# Editing a nanobody against a Sedlin-family protein

The target, a Sedlin N-terminal conserved region-containing protein from Hexamita inflata: MSAQVAILSKYETFIFSAQYNNKGQPETIDPMSQLFFYSLLDEIYIKINKQKTEEVSDYLLLNFAQNNGQKIHCYLTFSQNIMFLSISEDISVSDDLIRQFFFNFHKIYSIELLNPFYRDGAPVASEALLSDVSGIIMPIVGK

The starting nanobody (VHH): DVQLVESGGGLVQPGGSLRLSCAASESLESFSTIAWYRQGPGEQRELVAVIVRQTKKVYADSVKGRFTISRDNAKNMVYLLMSNLRPEDTAVYYCNRGVSKPWGQGTQVTVSS

Here is the predicted structure of the unmutated complex.
Amino acid sequence: MSAQVAILSKYETFIFSAQYNNKGQPETIDPMSQLFFYSLLDEIYIKINKQKTEEVSDYLLLNFAQNNGQKIHCYLTFSQNIMFLSISEDISVSDDLIRQFFFNFHKIYSIELLNPFYRDGAPVASEALLSDVSGIIMPIVGK
Amino acid sequence: DVQLVESGGGLVQPGGSLRLSCAASESLESFSTIAWYRQGPGEQRELVAVIVRQTKKVYADSVKGRFTISRDNAKNMVYLLMSNLRPEDTAVYYCNRGVSKPWGQGTQVTVSS
Repeated sequence: MSAQVAILSKYETFIFSAQYNNKGQPETIDPMSQLFFYSLLDEIYIKINKQKTEEVSDYLLLNFAQNNGQKIHCYLTFSQNIMFLSISEDISVSDDLIRQFFFNFHKIYSIELLNPFYRDGAPVASEALLSDVSGIIMPIVGK
Repeated sequence: DVQLVESGGGLVQPGGSLRLSCAASESLESFSTIAWYRQGPGEQRELVAVIVRQTKKVYADSVKGRFTISRDNAKNMVYLLMSNLRPEDTAVYYCNRGVSKPWGQGTQVTVSS
């Protein structure tokens, strides 16, 4: 397992969870990954609150936690959802690539919300979303 | 800085029950999450259960249906009720609000016939 990706809603329910191998292909999700992401919430909110100033609008936490040889990153969106990226520490990846991942991930997710029947916070079980995220994780895990 | 102190461990037979306690030195209402972890001999510390804010409870698959996490804000206590204990549940159990915070001494649970 090379990467885990998830979106946790502001209602603390998972909208999306996926796991990718070193070829960027989806694989069976480790059932412990959601439990672990939940356990990080107190630390996330404490760190974000410390970063808040009138001049800072970004709520990006890079490599703020580690678990089982994985480096954990997250992005708190304006709508108060949390996007998680967990990457094997064996993978060398720049902060800029991680920022680009979150920008693209947020964009892909925003497109899924254009469905007029989508209920805020509901899970998104979309093959298209799984495939689109595979495309943006590939530059990170494939090298 | 808030201290969390674990207690309630002991020696128990397989199939038995035990309730662990986590006492906080300050109000638990300010915590977004509190979790129970365990570490068996020669093993890495692993998550067991998380309580998110006041009511959402999430468990590791290995303990679902056997363990129950709960909190009592009036007593500043978090509990882990363990039922149908197995030898593989033998570990030192810890409560914590996040992996970057200092760990307490933990409480030993030993499941042995």

The site centres on a helical stretch of the target, where Leu35, Phe36, Tyr38 and Leu41 offer hydrophobic surface and Asp42 and Glu43 carry negative charge. Target Glu12 lies in a nearby loop. Numbering is sequential along each chain, without an antibody scheme.

All structures and effects on binding here are computed, not measured. Each design is compared with the parent sequence, the best so far.

## S32P and R97A

Binder Ser32 in CDR1 touches target Asp42 and makes a backbone hydrogen bond with it. Arg97 in CDR3 forms a salt bridge with the same aspartate. The pair of edits is predicted to weaken binding greatly. Both bonds disappear and the nanobody shifts. Proline has no backbone NH and alanine no charge, so either could be responsible.

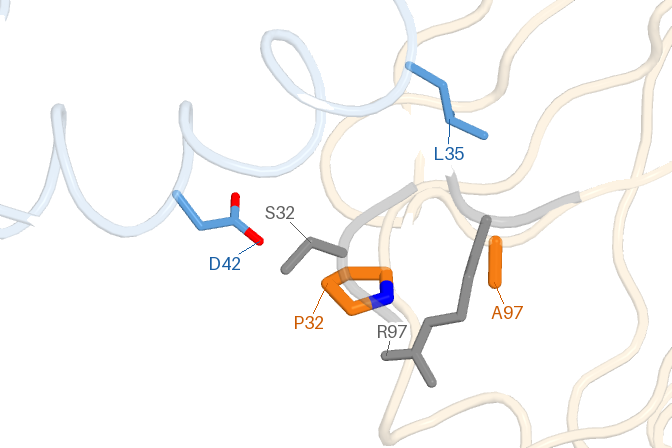
S32P and R97A near target Leu35 and Asp42, with the old binder overlaid on the new pose (old side chains gray, new orange, target blue). In every panel, a dashed line is a polar contact in that particular model; the text counts only contacts that most of the models share.

## S30D and R97L

In CDR1, Ser30 only grazes target Asp42, the salt-bridge partner of binder Arg97. Again, binding is predicted to weaken sharply. Asp30 makes no lasting contact, Leu97 just brushes target Leu35 and Ser39, and the pose moves. Leucine's bulk probably cannot substitute for the charge, although Asp30 might also repel the acidic surface.

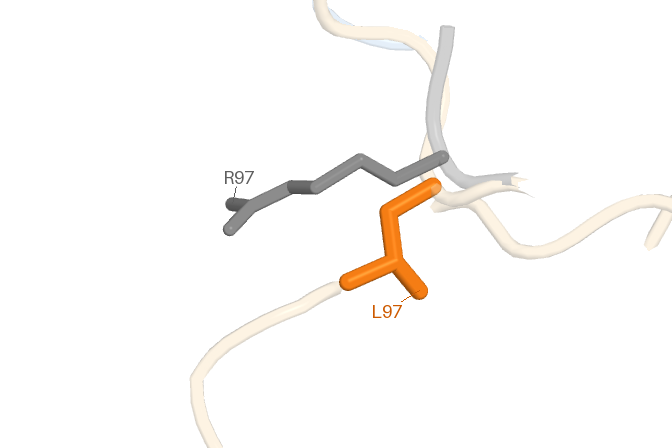
R97L, with the old binder overlaid on the new pose and no target residue close enough to draw.

## V50L and Y59M

Val50 in CDR2 rests against target Leu35, Tyr38 and Ser39, while Tyr59 hardly reaches Leu35. These edits are predicted to weaken binding substantially. Leu50 loses target Ser39, binder framework Leu47 loses target Phe36, and Met59 stays peripheral. The longer leucine may disturb a close fit, though its effect is not isolated.

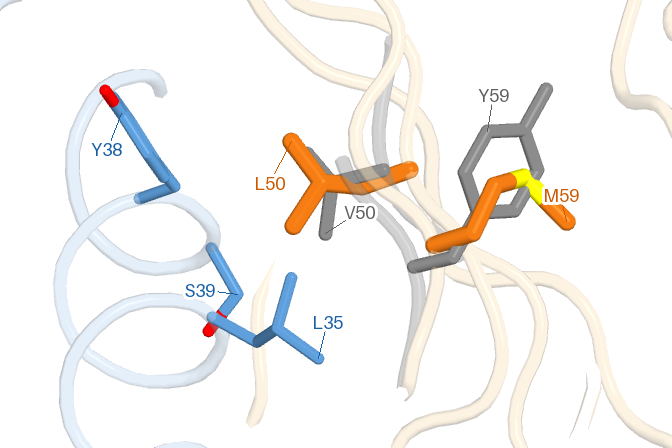
V50L and Y59M beside target Leu35, Tyr38 and Ser39.

## Y59D and S100G

Binder Tyr59, at the fringe of target Leu35, changes along with CDR3 Ser100, which hydrogen-bonds to target Glu43. The prediction is weaker binding. Asp59 remains marginal, and Gly100 has no steady contact. The missing hydroxyl is a plausible cause, as is the new charge near a hydrophobic patch.

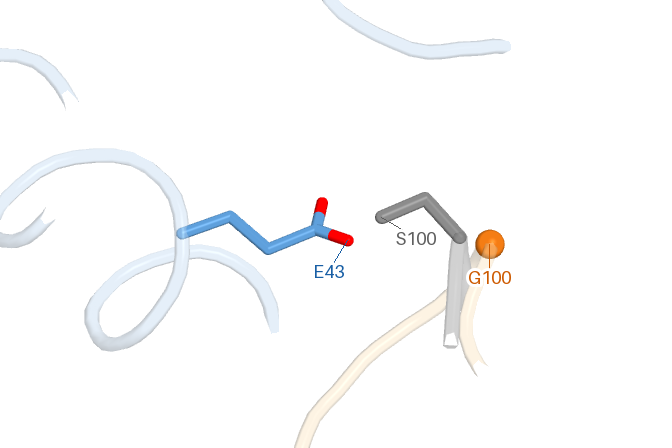
S100G with target Glu43.

## V58F and G98L

Val58 in CDR2 lies against target Leu35 and Tyr38, and Gly98 in CDR3 skims Ser39. Enlarging both is predicted to weaken binding severely. No reliable binding arrangement emerges, so there are no new contacts to read. Crowding at either position is possible.

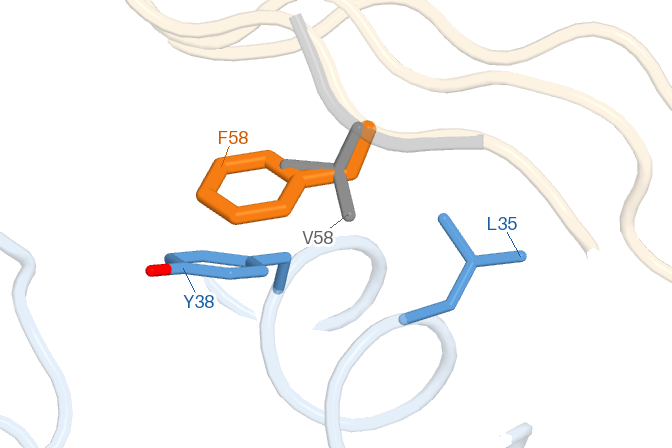
V58F overlaid on the earlier design's pose, with target Leu35 and Tyr38.

## R53K and K56W

In CDR2, Arg53 forms a salt bridge with target Glu12, and Lys56 touches Glu12 and Tyr38. A large weakening of binding is predicted, and the nanobody's placement becomes uncertain. Lysine keeps the charge at 53 but lacks arginine's forked hydrogen-bonding group, while tryptophan removes the charge at 56. Either might loosen the hold on Glu12.

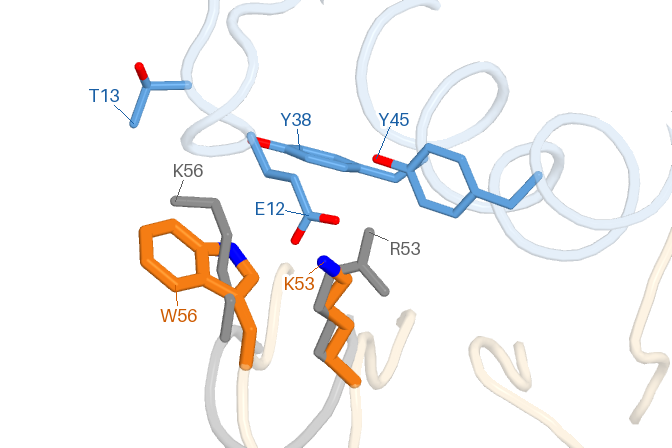
R53K and K56W with target Glu12, Thr13, Tyr38 and Tyr45.

## R53Y and K56V

The same two binder residues facing target Glu12 now become uncharged. This design is also predicted to bind much more weakly, and it has no dependable pose. Both pairs reduce the positive charge beside Glu12, which suggests that it matters, without showing which position matters more.

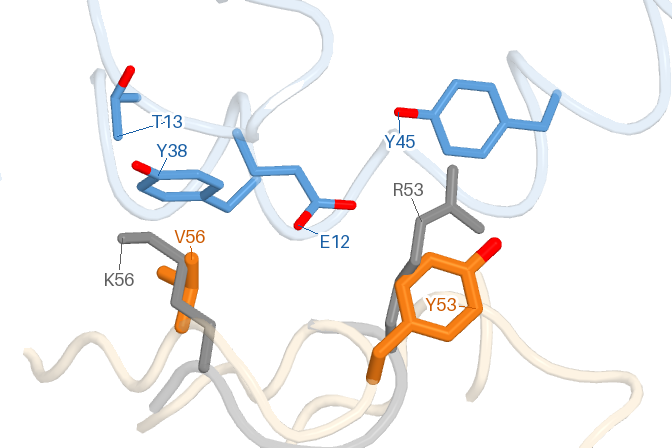
R53Y and K56V with target Glu12, Thr13, Tyr38 and Tyr45.

## S32T and K57E

Binder Ser32 engages target Asp42, whereas Lys57 in CDR2 has no lasting contact. Together, the edits are predicted to strengthen binding, and both enter the parent sequence. Thr32 keeps the backbone hydrogen bond and also reaches target Leu41 and Tyr45. Its extra methyl group probably improves packing, though Glu57, still out of contact, could help indirectly.

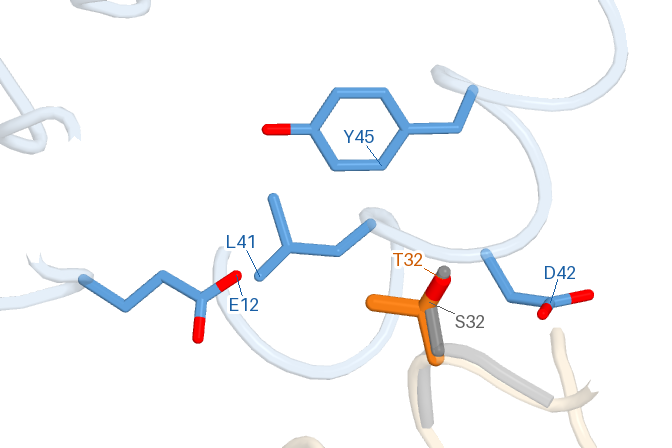
S32T with target Glu12, Leu41, Asp42 and Tyr45.

## T33S and V58L

In the new parent sequence, CDR1 Thr33 leans on target Leu41, and Val58 on Leu35 and Tyr38. Binding is predicted to strengthen again, so both edits are kept. Ser33 hydrogen-bonds to the backbone of target Asp42, and Leu58 packs against Tyr38 alone.

Hydrogen bonds also appear from binder Lys56 to the target's Glu12 backbone, from the binder's Val99 backbone to target Glu43, and from binder Ser100 to the target's Phe64 backbone. The pair may let the loops settle more closely onto the site.

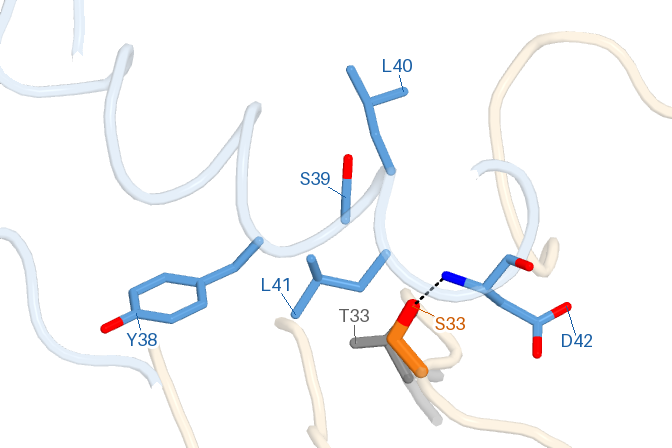
T33S with target Tyr38, Ser39, Leu40, Leu41 and Asp42.

## K56W and V99S

Binder Lys56 now hydrogen-bonds to target Tyr38 and the Glu12 backbone, and CDR3 Val99 bonds through its backbone to Glu43. Replacing them is predicted to weaken binding considerably. Trp56 touches Glu12 but loses both hydrogen bonds, while Ser99 keeps its bond and meets target Phe36. Losing lysine's amino group is the likelier cause, consistent with the earlier edits at 56, though none is tested alone.

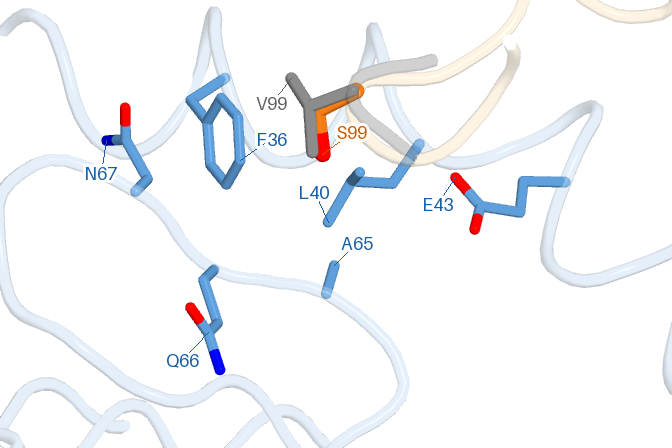
V99S with target Phe36, Leu40, Glu43, Ala65, Gln66 and Asn67.

## E29D and E57T

Neither CDR1 Glu29 nor CDR2 Glu57 makes steady contact with the target. Predicted binding is essentially unchanged, and the parent sequence stands. The replacements also stay clear, although binder Ser33 adds a hydrogen bond to the target's Tyr38 backbone. Glutamate at 57 thus seems dispensable.

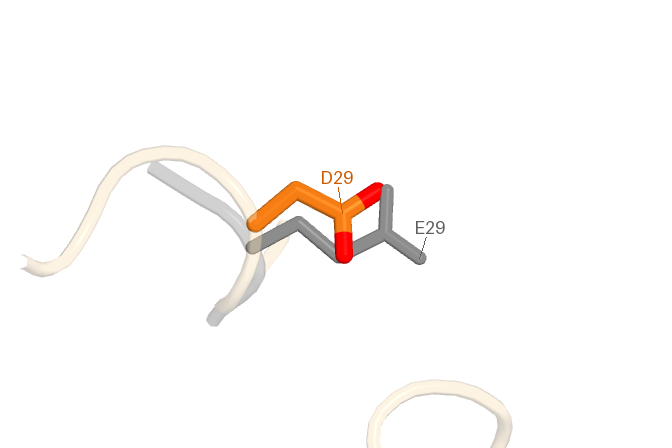
E29D, with no target residue close enough to draw.

## E29D and Q54E

Binder Glu29 is shortened again, this time alongside an edit to Gln54, another CDR2 residue outside the interface. Binding is predicted to stay about the same, and neither edit is retained. Asp29 and Glu54 make no stable contacts, which probably explains the tolerance. Ser33 again bonds to the target's Tyr38 backbone.

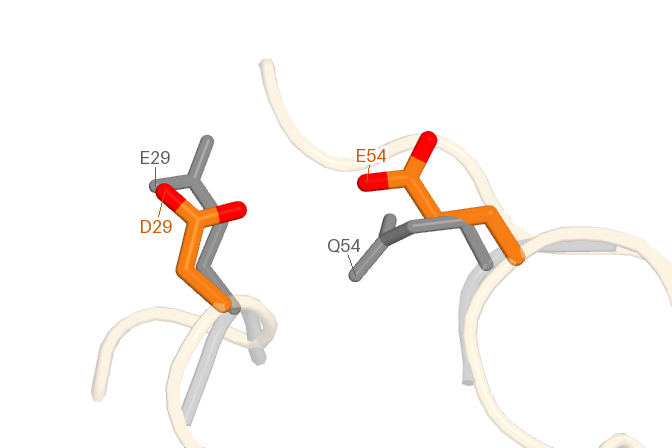
E29D and Q54E, with no target residue close enough to draw.

## L28I and I34V

Leu28 and Ile34, both in CDR1, have no persistent target contact. These conservative edits are predicted to strengthen binding and join the parent sequence. Neither new residue engages the target, so contacts do not explain the gain. A change in how the loop is supported is one possibility.

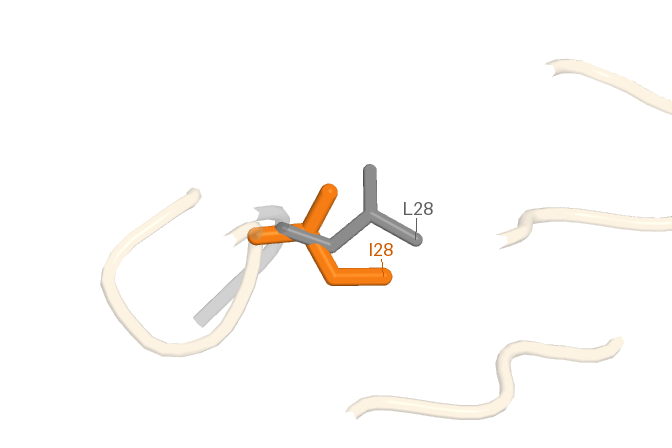
L28I, with no target residue close enough to draw.

## S33T and R97G

Binder Ser33 hydrogen-bonds to the backbone of target Tyr38 and Asp42, and Arg97 still pairs with Asp42. The edits are predicted to weaken binding greatly. Thr33 touches Leu41 and bonds to Asp42 but not Tyr38, while Gly97 cannot form the salt bridge. Because earlier parent sequences carry Thr33, and every design lacking Arg97 suffers, the arginine is the stronger suspect.

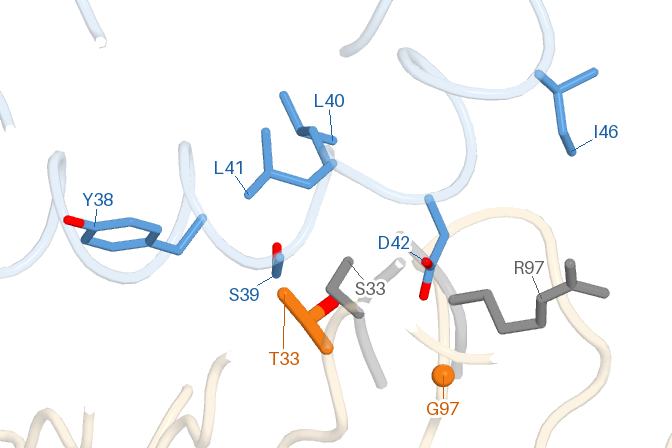
S33T and R97G with target Tyr38, Ser39, Leu40, Leu41, Asp42 and Ile46.

## S33A and V52T

Here the binder loses the Ser33 hydroxyl facing the target helix and gains one at CDR2 Val52, which rests on target Tyr38. Much weaker binding is predicted. Ala33 makes neither of serine's hydrogen bonds. Thr52 turns to hydrogen-bond with target Glu12, and binder Arg53 loses its salt bridge there. The new bond may come at the expense of a more valuable one, though the loss at 33 could matter as much.

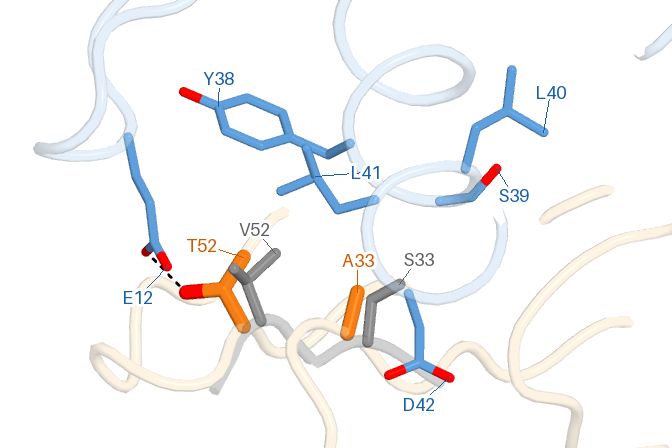
S33A and V52T with target Glu12, Tyr38, Ser39, Leu40, Leu41 and Asp42.

## What the target asks of a binder

The best design carries L28I, S32T, T33S, I34V, K57E and V58L. It is predicted to bind far more strongly than the starting nanobody, with a confidently modelled interface.

Its sequence: DVQLVESGGGLVQPGGSLRLSCAASESIESFTSVAWYRQGPGEQRELVAVIVRQTKELYADSVKGRFTISRDNAKNMVYLLMSNLRPEDTAVYYCNRGVSKPWGQGTQVTVSS

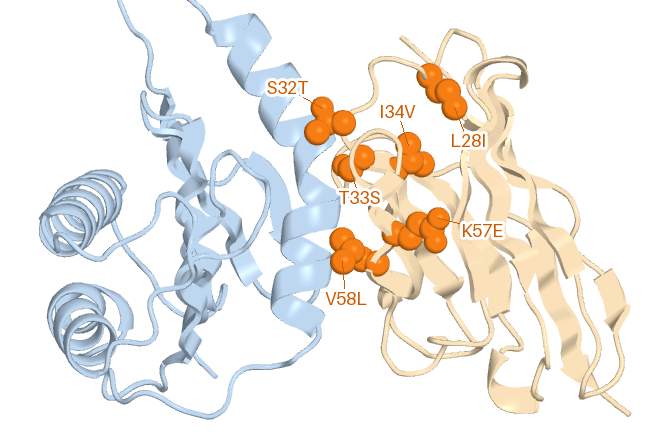
The final complex, with the target pale blue, the binder pale orange and side chains that differ from the start as orange spheres.

The predictions favor positive charge opposite the target's acids: binder Arg97 at Asp42, and Arg53 and Lys56 around Glu12, with Lys56 also bonding to Tyr38. They favor small hydroxyl-bearing residues along the helix: binder Thr32 against target Leu41, Asp42 and Tyr45, Ser33 against the helix backbone, and Ser100 at Glu43. The backbone of binder Gly98 and Val99 adds bonds to target Ser39 and Glu43.

Modest aliphatic side chains suit the hydrophobic face, where binder Leu47, Val50, Val52 and Leu58 together cover target Leu35, Phe36 and Tyr38. Binder positions 29, 54 and 57 appear tolerant.

Because the edits come in pairs, the cautions for individual binder positions are inferences. The predictions argue against removing the positive charges or the hydroxyls at 33 and 100, and against proline at 32, a polar residue at 52, extra bulk at 50 or 98, and an aromatic ring at 58.